Editing a nanobody against stage V sporulation protein G

A leucine on a loop of the target sits against both the framework and the CDR3 of the starting nanobody. That target is stage V sporulation protein G from Hydrogenoanaerobacterium, or possibly one domain of it. All structures here are models, and all effects on binding are estimates that no experiment has tested.

Target: MNIKVYSMHLCSSPLVKAIAAITINGKFAVNSIKVVQLDERLIVQMPSIENKQGIHHDLIHPVNEETRKQLEEVILTEYKNKTSGGKQNEQL

Starting nanobody: QVQLQESGGGLVQAGGSLRLSCVASGRIYDGDVMVWFRQAPGKERKFVAAIFYDRLFYAESVKGRFTISRDNAKNTVHLQMNSLKPEDTAVYYCHSLPASSLGEYWGKGTQVTVSS

Predicted structure:
């Protein structure tokens, strides 16, 4: 499965450090993926919806451990590159 | 919009145990990130523990002594605190990061005091 990050926007909230969007096999886009910091660790929170009764439903999520790890690796590597690669500012 | 209410705090002797509860106004979903923070007098709020699906996260200072758990049927998150130390004295806050929302939500806190 070919997963690529095509956008990532850094956030200043307490736990959410970035909002990411990915493509899967160059054919599907998944938006609103959160990079979340829990103490010294980073995790990836997939998007869901909540109806008026407060019932949650996943929009898209990995269904096995291998896929979950692949998603995390791709997204968290991009986050780390964006925050620690030394790139401060791209000139206009 | 999520409202959170903590309970179960109190005064306890060193070496003792407490069980904190956090009741959410809406349903808790496994994909939500549920977190316990604590704030000692004059200090910043510090991470204690989190639960996200079946993944558990603990600050080094509480590993082996504290256990976070979730009961989705009761919209409740727990923090079992064993082998309590005076340095665990703080206000403990429940915190929610719902998967369906950009918001992060805080409870009002519950005081834990560990006497020596």
């Amino acid at each position: 499965m070919n997963i690529k990050v095509y956008s990532m926007h850094l956030c200043s909230s307490p736990l959410v450090k970035a909002i990411a969007a990915i493509t899967i096999n160059g054919k599907f886009a998944v938006n609103s993926i959160k990079v979340v910091q829990l103490d010294e660790r980073l995790i990836v929170q997939m998007p869901s919806i909540e109806n008026k009764q407060g019932i949650h439903h996943d929009l898209i999520h990995p269904v096995n451990e291998e896929t979950r790890k692949q998603l995390e690796e791709v997204i968290l590597t991009e986050y780390k590159n964006k925050t620690s690669g030394g790139k401060q500012n791209e000139q206009l | 919009q999520v409202q959170l209410q903590e309970s179960g705090g109190g005064l306890v002797q060193a070496g003792g145990s407490l069980r904190l509860s956090c009741v959410a106004s809406g349903r808790i979903y496994d994909g939500d990130v549920m977190v316990w923070f604590r704030q000692a007098p004059g200090k910043e709020r510090k991470f204690v523990a989190a639960i996200f699906y079946d993944r558990l996260f603990y600050a080094e200072s509480v590993k082996g002594r504290f256990t976070i758990s979730r009961d989705n049927a009761k919209n409740t998150v727990h923090l079992q605190m064993n082998s309590l130390k005076p340095e665990d004295t703080a206000v403990y806050y429940c915190h929610s990061l719902p998967a369906s929302s950009l918001g992060e939500y805080w409870g009002k806190g519950t005081q834990v005091t560990v006497s020596s």

Numbering runs sequentially along each chain, with no antibody scheme, making that leucine L15. Edited residues always belong to the nanobody, and the residues they contact belong to the target. Each variant is compared with the parent sequence, the best design up to that point.

1. What comes of G to S at position 31 and F to Y at position 52? G31, in CDR1, hydrogen-bonds to Q45 through its backbone, and F52, in CDR2, rests on I43 and Q45. Predicted binding is improved, and this becomes the parent sequence. The old contacts persist, while S31 adds hydrogen bonds to H56 and D58 and Y52 bonds to the M46 backbone. Either new hydroxyl could be responsible.

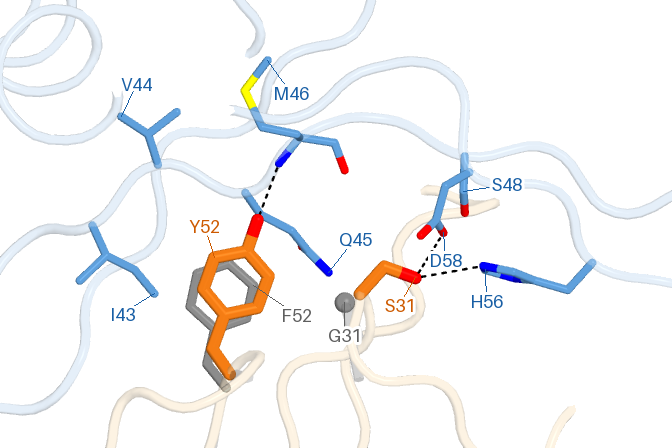
G to S at position 31 and F to Y at position 52 near Q45, M46, H56 and D58, with old side chains gray, new ones orange and target residues blue. Throughout, dashed lines are the polar contacts of just the one model drawn; the text follows the consensus of the predictions, so the two can differ.

2. How does CDR3 take L to D at position 97, S to H at position 100 and S to Y at position 101? L97 lies against V16 and V36, S100 touches I49, and the three backbones bond to Q45, S48 and K34, respectively. The predicted effect is strongly negative. D97 trades its hydrophobic contacts for a salt bridge with K34, and H100 only grazes the target. Charge beside those valines may be costly, though the other edits could contribute.

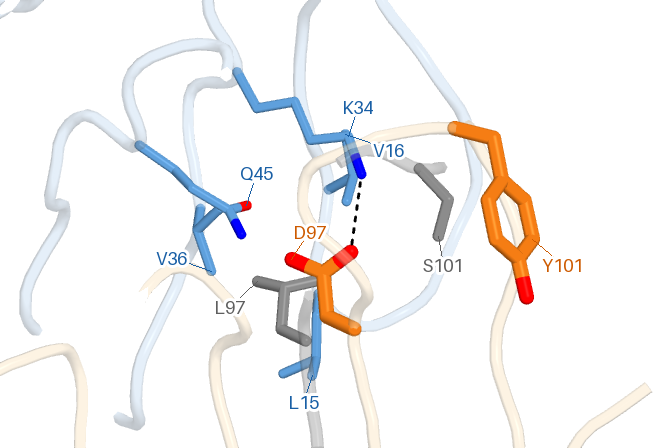
L to D at position 97 and S to Y at position 101, with target V16, K34 and V36.

3. What about S to R at position 101 alone, where the serine bonds to K34 through its backbone? Predicted binding is essentially unchanged, so the parent sequence stays. R101 keeps that bond and adds a salt bridge with E50, which may gain little over the contacts both charges could make with water.

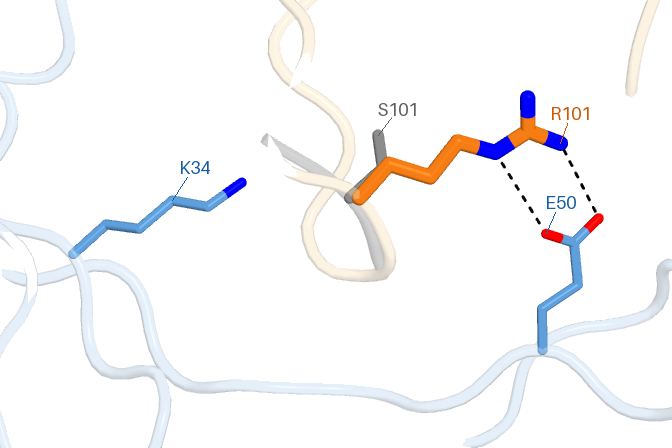
S to R at position 101, with target K34 and E50.

4. Suppose we combine Y to R at position 53, L to F at position 97 and S to G at position 101? Y53 bonds to D58 and touches H61, L97 meets V16 and V36, and S101 bonds to K34. This variant is expected to be a much weaker binder. R53 forms a salt bridge with D58 and F97 reaches L15, but the nanobody's A99 and E104 lose bonds to the target backbone. The ring may displace CDR3, or glycine may loosen it.

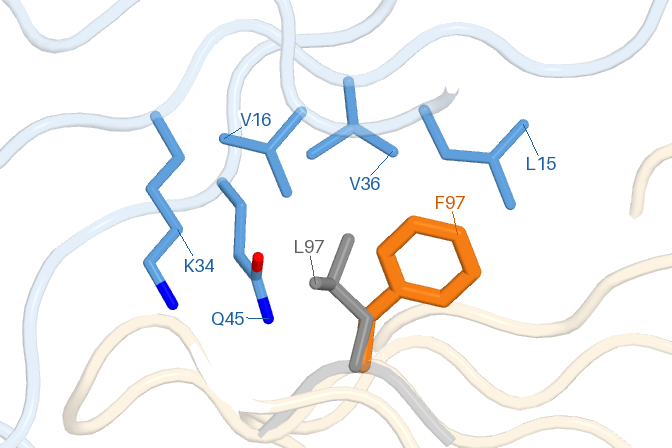
L to F at position 97, with target L15, V16 and V36.

5. What follows from V to I at position 33 and R to N at position 55? V33 touches Q45, while R55 lies against the like-charged R68 and forms a salt bridge with E72. Predicted binding is reduced. I33 also reaches V36 and I43, but N55 lacks the salt bridge, and the nanobody's A50 and F57 lose L38. Lost charge pairing and disturbed packing are both plausible causes.

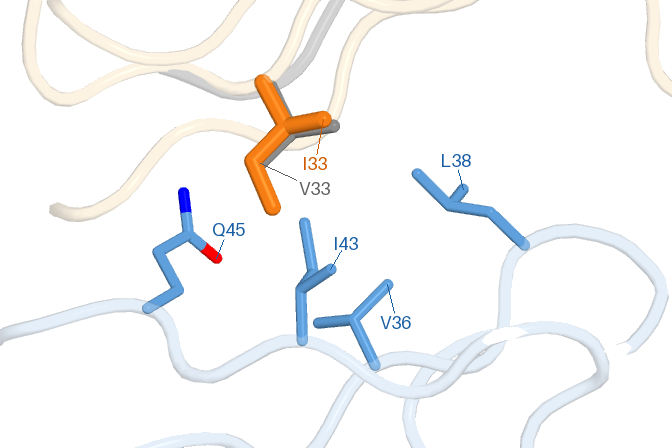
V to I at position 33, with target V36, I43 and Q45.

6. And Y to R at position 53 by itself? The tyrosine hydrogen-bonds to D58 and leans on H61. The edit is predicted to be advantageous and joins the parent sequence. R53 keeps H61 and makes a salt bridge with D58, apparently outweighing the loss of the nanobody's S31 bond to that aspartate. This points to the CDR3 edits as the trouble in variant 4.

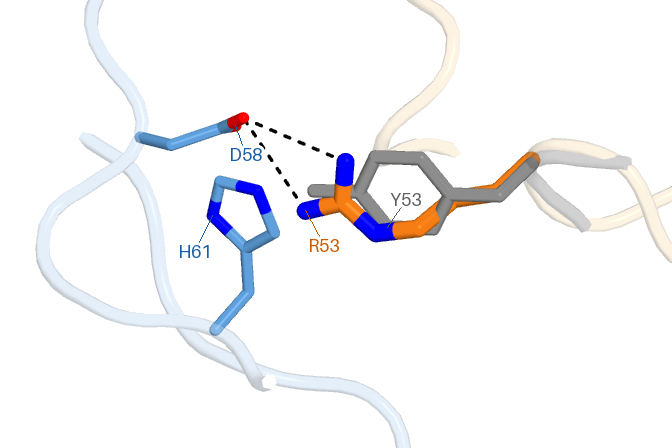
Y to R at position 53, with target D58 and H61.

7. Do S to T at position 101 and L to I at position 102 make a difference? S101 has its backbone bond to K34, and L102 just brushes I19 and K34. The pair is predicted to be tolerated, without gain, and is not kept. The contacts stay the same, suggesting that neither side chain does much at the interface.

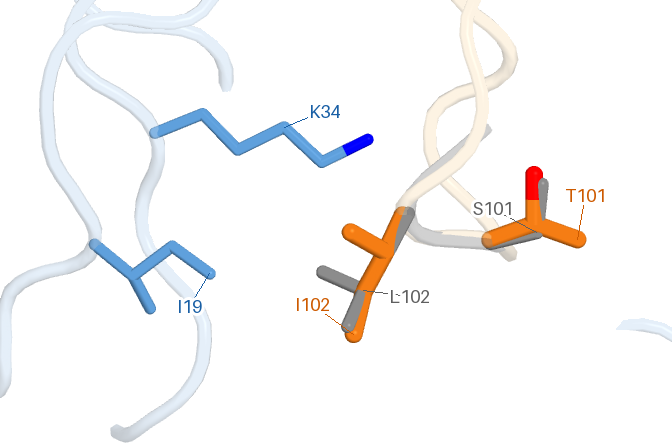
S to T at position 101 and L to I at position 102, with target I19 and K34.

8. What happens with V to I at position 33, Y to H at position 52 and R to Y at position 53? V33 touches Q45, Y52 contacts I43, Q45 and the M46 backbone, and R53 pairs with D58 beside H61. Predicted binding is sharply reduced. I33 spreads onto V36, L38 and I43, but H52 retains only I43 and Y53 has just a hydrogen bond to D58. The extra packing probably cannot repay what CDR2 gives up.

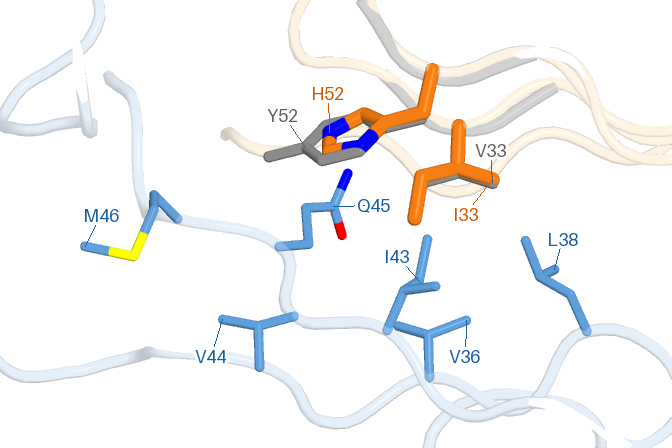
V to I at position 33 and Y to H at position 52, with target L38, I43, Q45 and M46.

9. How about Y to W at position 52, L to W at position 97 and E to L at position 104? Y52 sits on I43 and Q45, L97 on L15, V16 and V36, and E104 lies along P14 to V16, bonding to the L15 and V16 backbone. The combination is predicted to be severely damaging. No reliable bound arrangement emerges, so contacts cannot explain it, though tryptophans need room and a leucine side chain cannot hydrogen-bond.

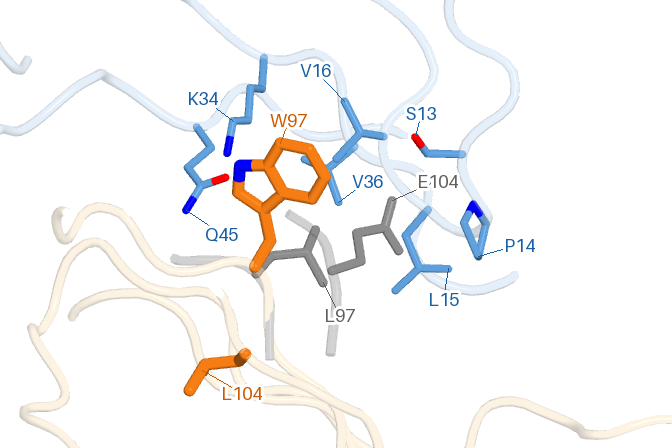
L to W at position 97 and E to L at position 104, laid onto the parent's pose, with target L15, V16 and V36.

10. Where do Y to S at position 29, D to H at position 32 and L to V at position 97 take us? Y29 contacts E50, G54 and H56, D32 scarcely reaches Q45, and L97 covers L15, V16 and V36. This variant is expected to be a stronger binder and becomes the parent sequence. S29 nearly lets go, but H32 settles against H56, and the nanobody's R27 gains G54 and a backbone bond to H56. V97 keeps L15 and its backbone bond to Q45, and the nanobody's V35 now meets L15 too. CDR1 may seat better, but no edit can be credited separately.

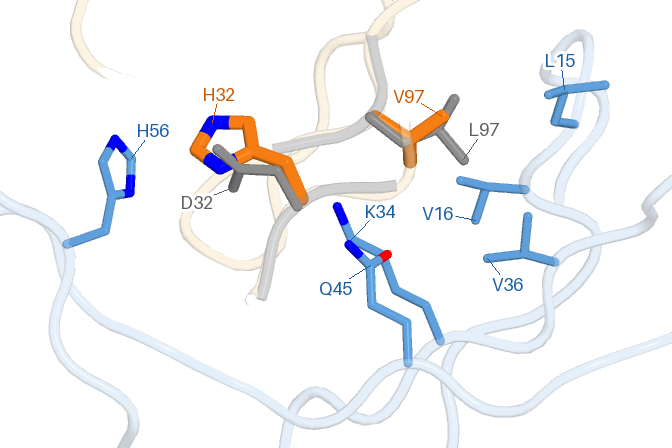
D to H at position 32 and L to V at position 97, with target L15, Q45 and H56.

11. What does V to I at position 35 do, where the valine touches L15? Predicted binding is greatly reduced. I35 contacts L38 instead, while the nanobody's S100 loses its bond to S48 and its E104 loses P14. One extra carbon seems enough to shift the fit.

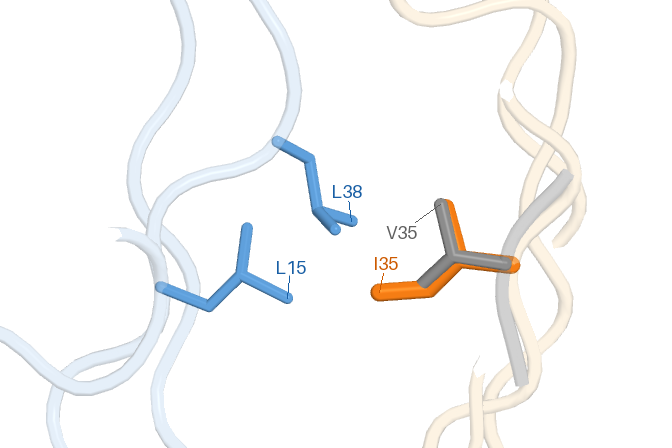
V to I at position 35, with target L15 and L38.

12. How does CDR2 respond to A to T at position 50, R to Y at position 53 and Y to I at position 58? A50 touches L38, R53 engages D58 and H61, and the nanobody's Y58 has no consistent partner. The predicted effect is heavily negative. The complex is too uncertain to read contacts from, although undoing the arginine from variant 6 probably contributes.

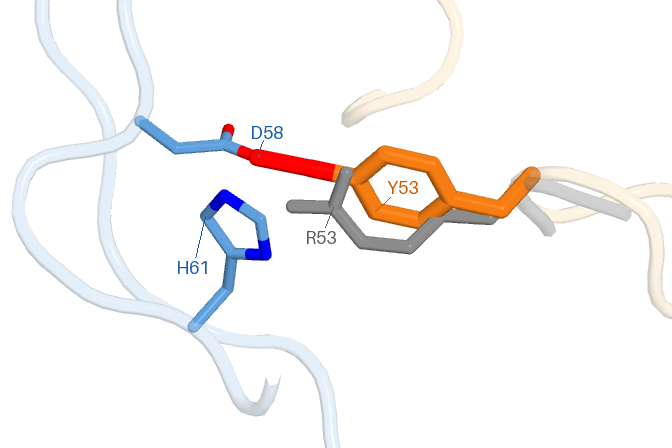
R to Y at position 53, with target D58 and H61.

13. What of S to W at position 31 and E to D at position 104? S31 bonds to Q45 through its backbone, and E104 holds the P14 to V16 loop. A far weaker binder is expected. W31 gains D58, but D104 only skims S13 and P14. Aspartate is probably too short to reach the L15 and V16 backbone, and tryptophan's bulk may add to the cost.

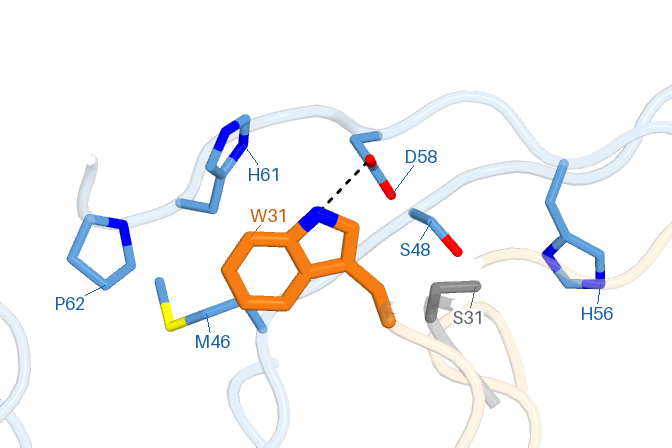
S to W at position 31, with target H56, D58 and H61.

14. What results from R to V at position 53, R to H at position 55 and L to I at position 102? The arginines pair with D58 and E72, respectively, and L102 grazes I19 and K34. Predicted binding is reduced by a wide margin. V53 finds no lasting partner, H55 bonds to R68 but not E72, and I102 remains peripheral. Since I102 was tolerated in variant 7, the lost salt bridges are the likelier cause.

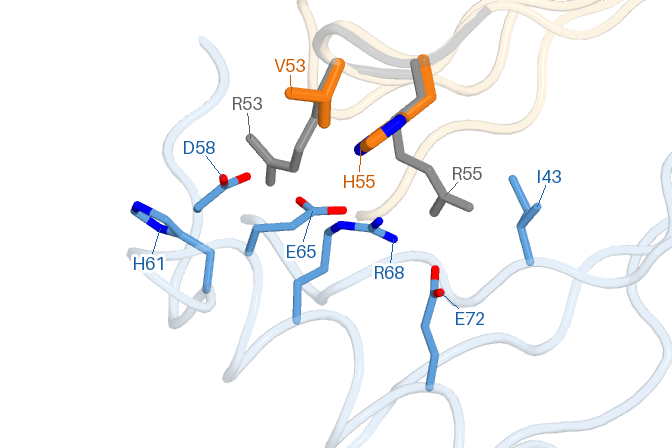
R to V at position 53 and R to H at position 55, with target D58, R68 and E72.

15. What if we make Y to Q at position 52, F to G at position 57 and L to M at position 102? Y52 covers I43 and Q45, F57 lies across L38, R41 and I43, and L102 hardly makes contact. These edits are predicted to be very damaging. The model cannot place the nanobody with confidence, and removing both rings from around I43 is a plausible reason.

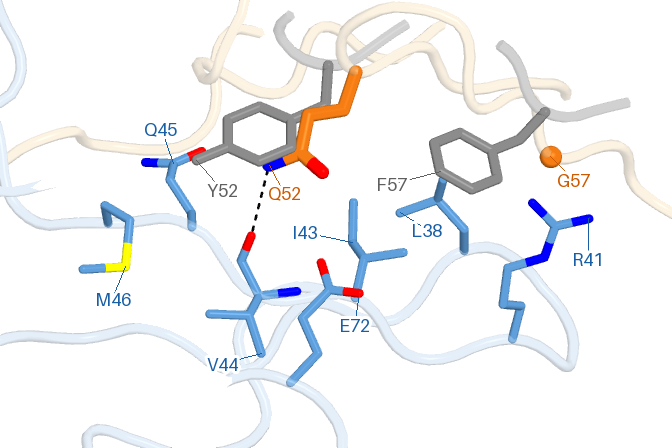
Y to Q at position 52 and F to G at position 57, with target L38, R41 and I43.

16. Does S to A at position 31 matter, when the serine's only steady contact is now its backbone bond to Q45? The predicted effect is large and negative. A31 keeps that bond, so the contacts leave the result unexplained.

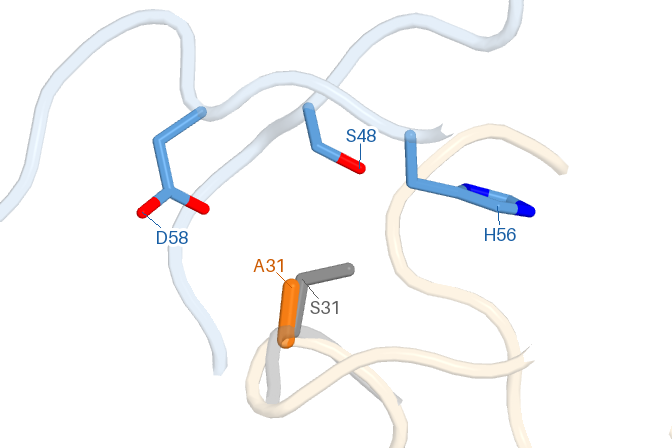
S to A at position 31, with target S48, H56 and D58.

17. How do R to E at position 27, V to Q at position 33 and R to H at position 53 fare? R27 contacts G54 and H56, V33 touches Q45, and R53 pairs with D58. Predicted binding is drastically reduced. With no dependable model of the complex, we can only suspect that losing positive charge near the acidic E50 and D58 plays a part.

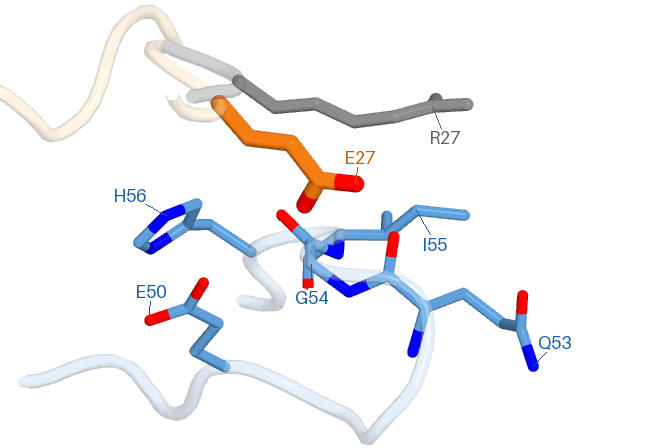
R to E at position 27, laid onto the parent's pose, with target E50, G54 and H56.

18. What does P to H at position 98 bring, where the proline's backbone bonds to K34? The variant is expected to be a considerably weaker binder. H98 keeps K34 and adds Q45 and H56, but the nanobody's R27 loses its bond to H56 and its A99 leaves Q45. Proline's rigidity may have been holding CDR3 in shape.

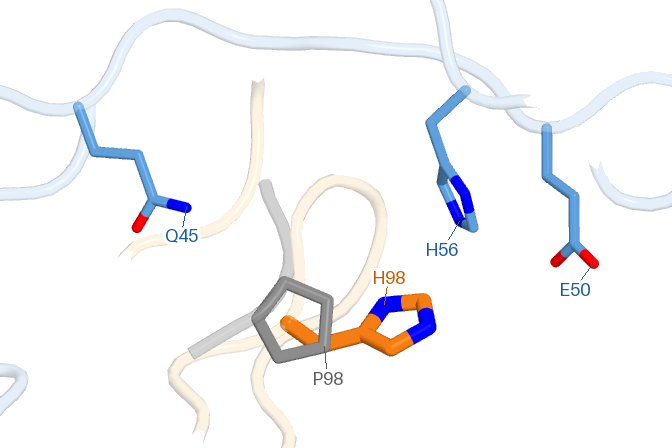
P to H at position 98, with target Q45, E50 and H56.

The best design is variant 10, which carries S29, S31, H32, Y52, R53 and V97. It has a confidently modeled interface and is predicted to bind far more strongly than the starting nanobody.

Final nanobody: QVQLQESGGGLVQAGGSLRLSCVASGRISDSHVMVWFRQAPGKERKFVAAIYRDRLFYAESVKGRFTISRDNAKNTVHLQMNSLKPEDTAVYYCHSVPASSLGEYWGKGTQVTVSS

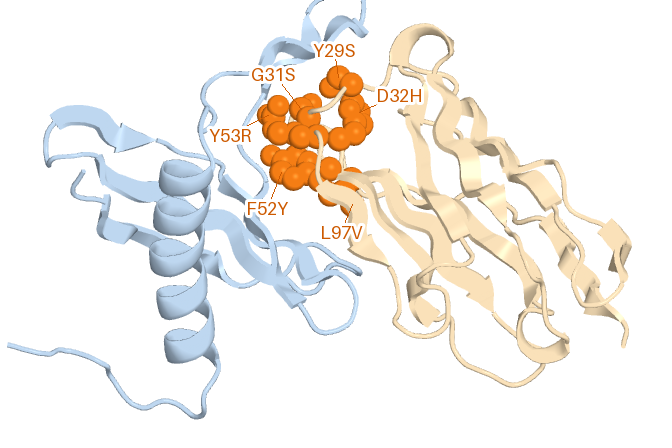
The final complex, with the target pale blue, the nanobody pale orange and side chains that differ from the start as orange spheres.

Around the target's L15, the predictions favor compact hydrophobic residues, valines at nanobody positions 35 and 97, alongside F37 and H95, with a glutamate at 104 long enough to reach the loop's backbone. Over the target's L38, I43 and Q45, they favor aromatic rings at 47, 52 and 57, with tyrosine at 52 also bonding to M46. Arginines at 53 and 55 suit the target's D58 and E72, with the clearest evidence at 53. The nanobody's R27 and H32 meet H56, and serine at 31 and proline at 98 are worth keeping, while 101 and 102 allow some freedom.

The predictions argue against extra bulk at 35 and, less directly, against rings or charge at 97, a shortened acid at 104, and loss of the CDR2 rings or arginines. A new contact is no guarantee of predicted gain, especially when it costs existing bonds to the target's backbone.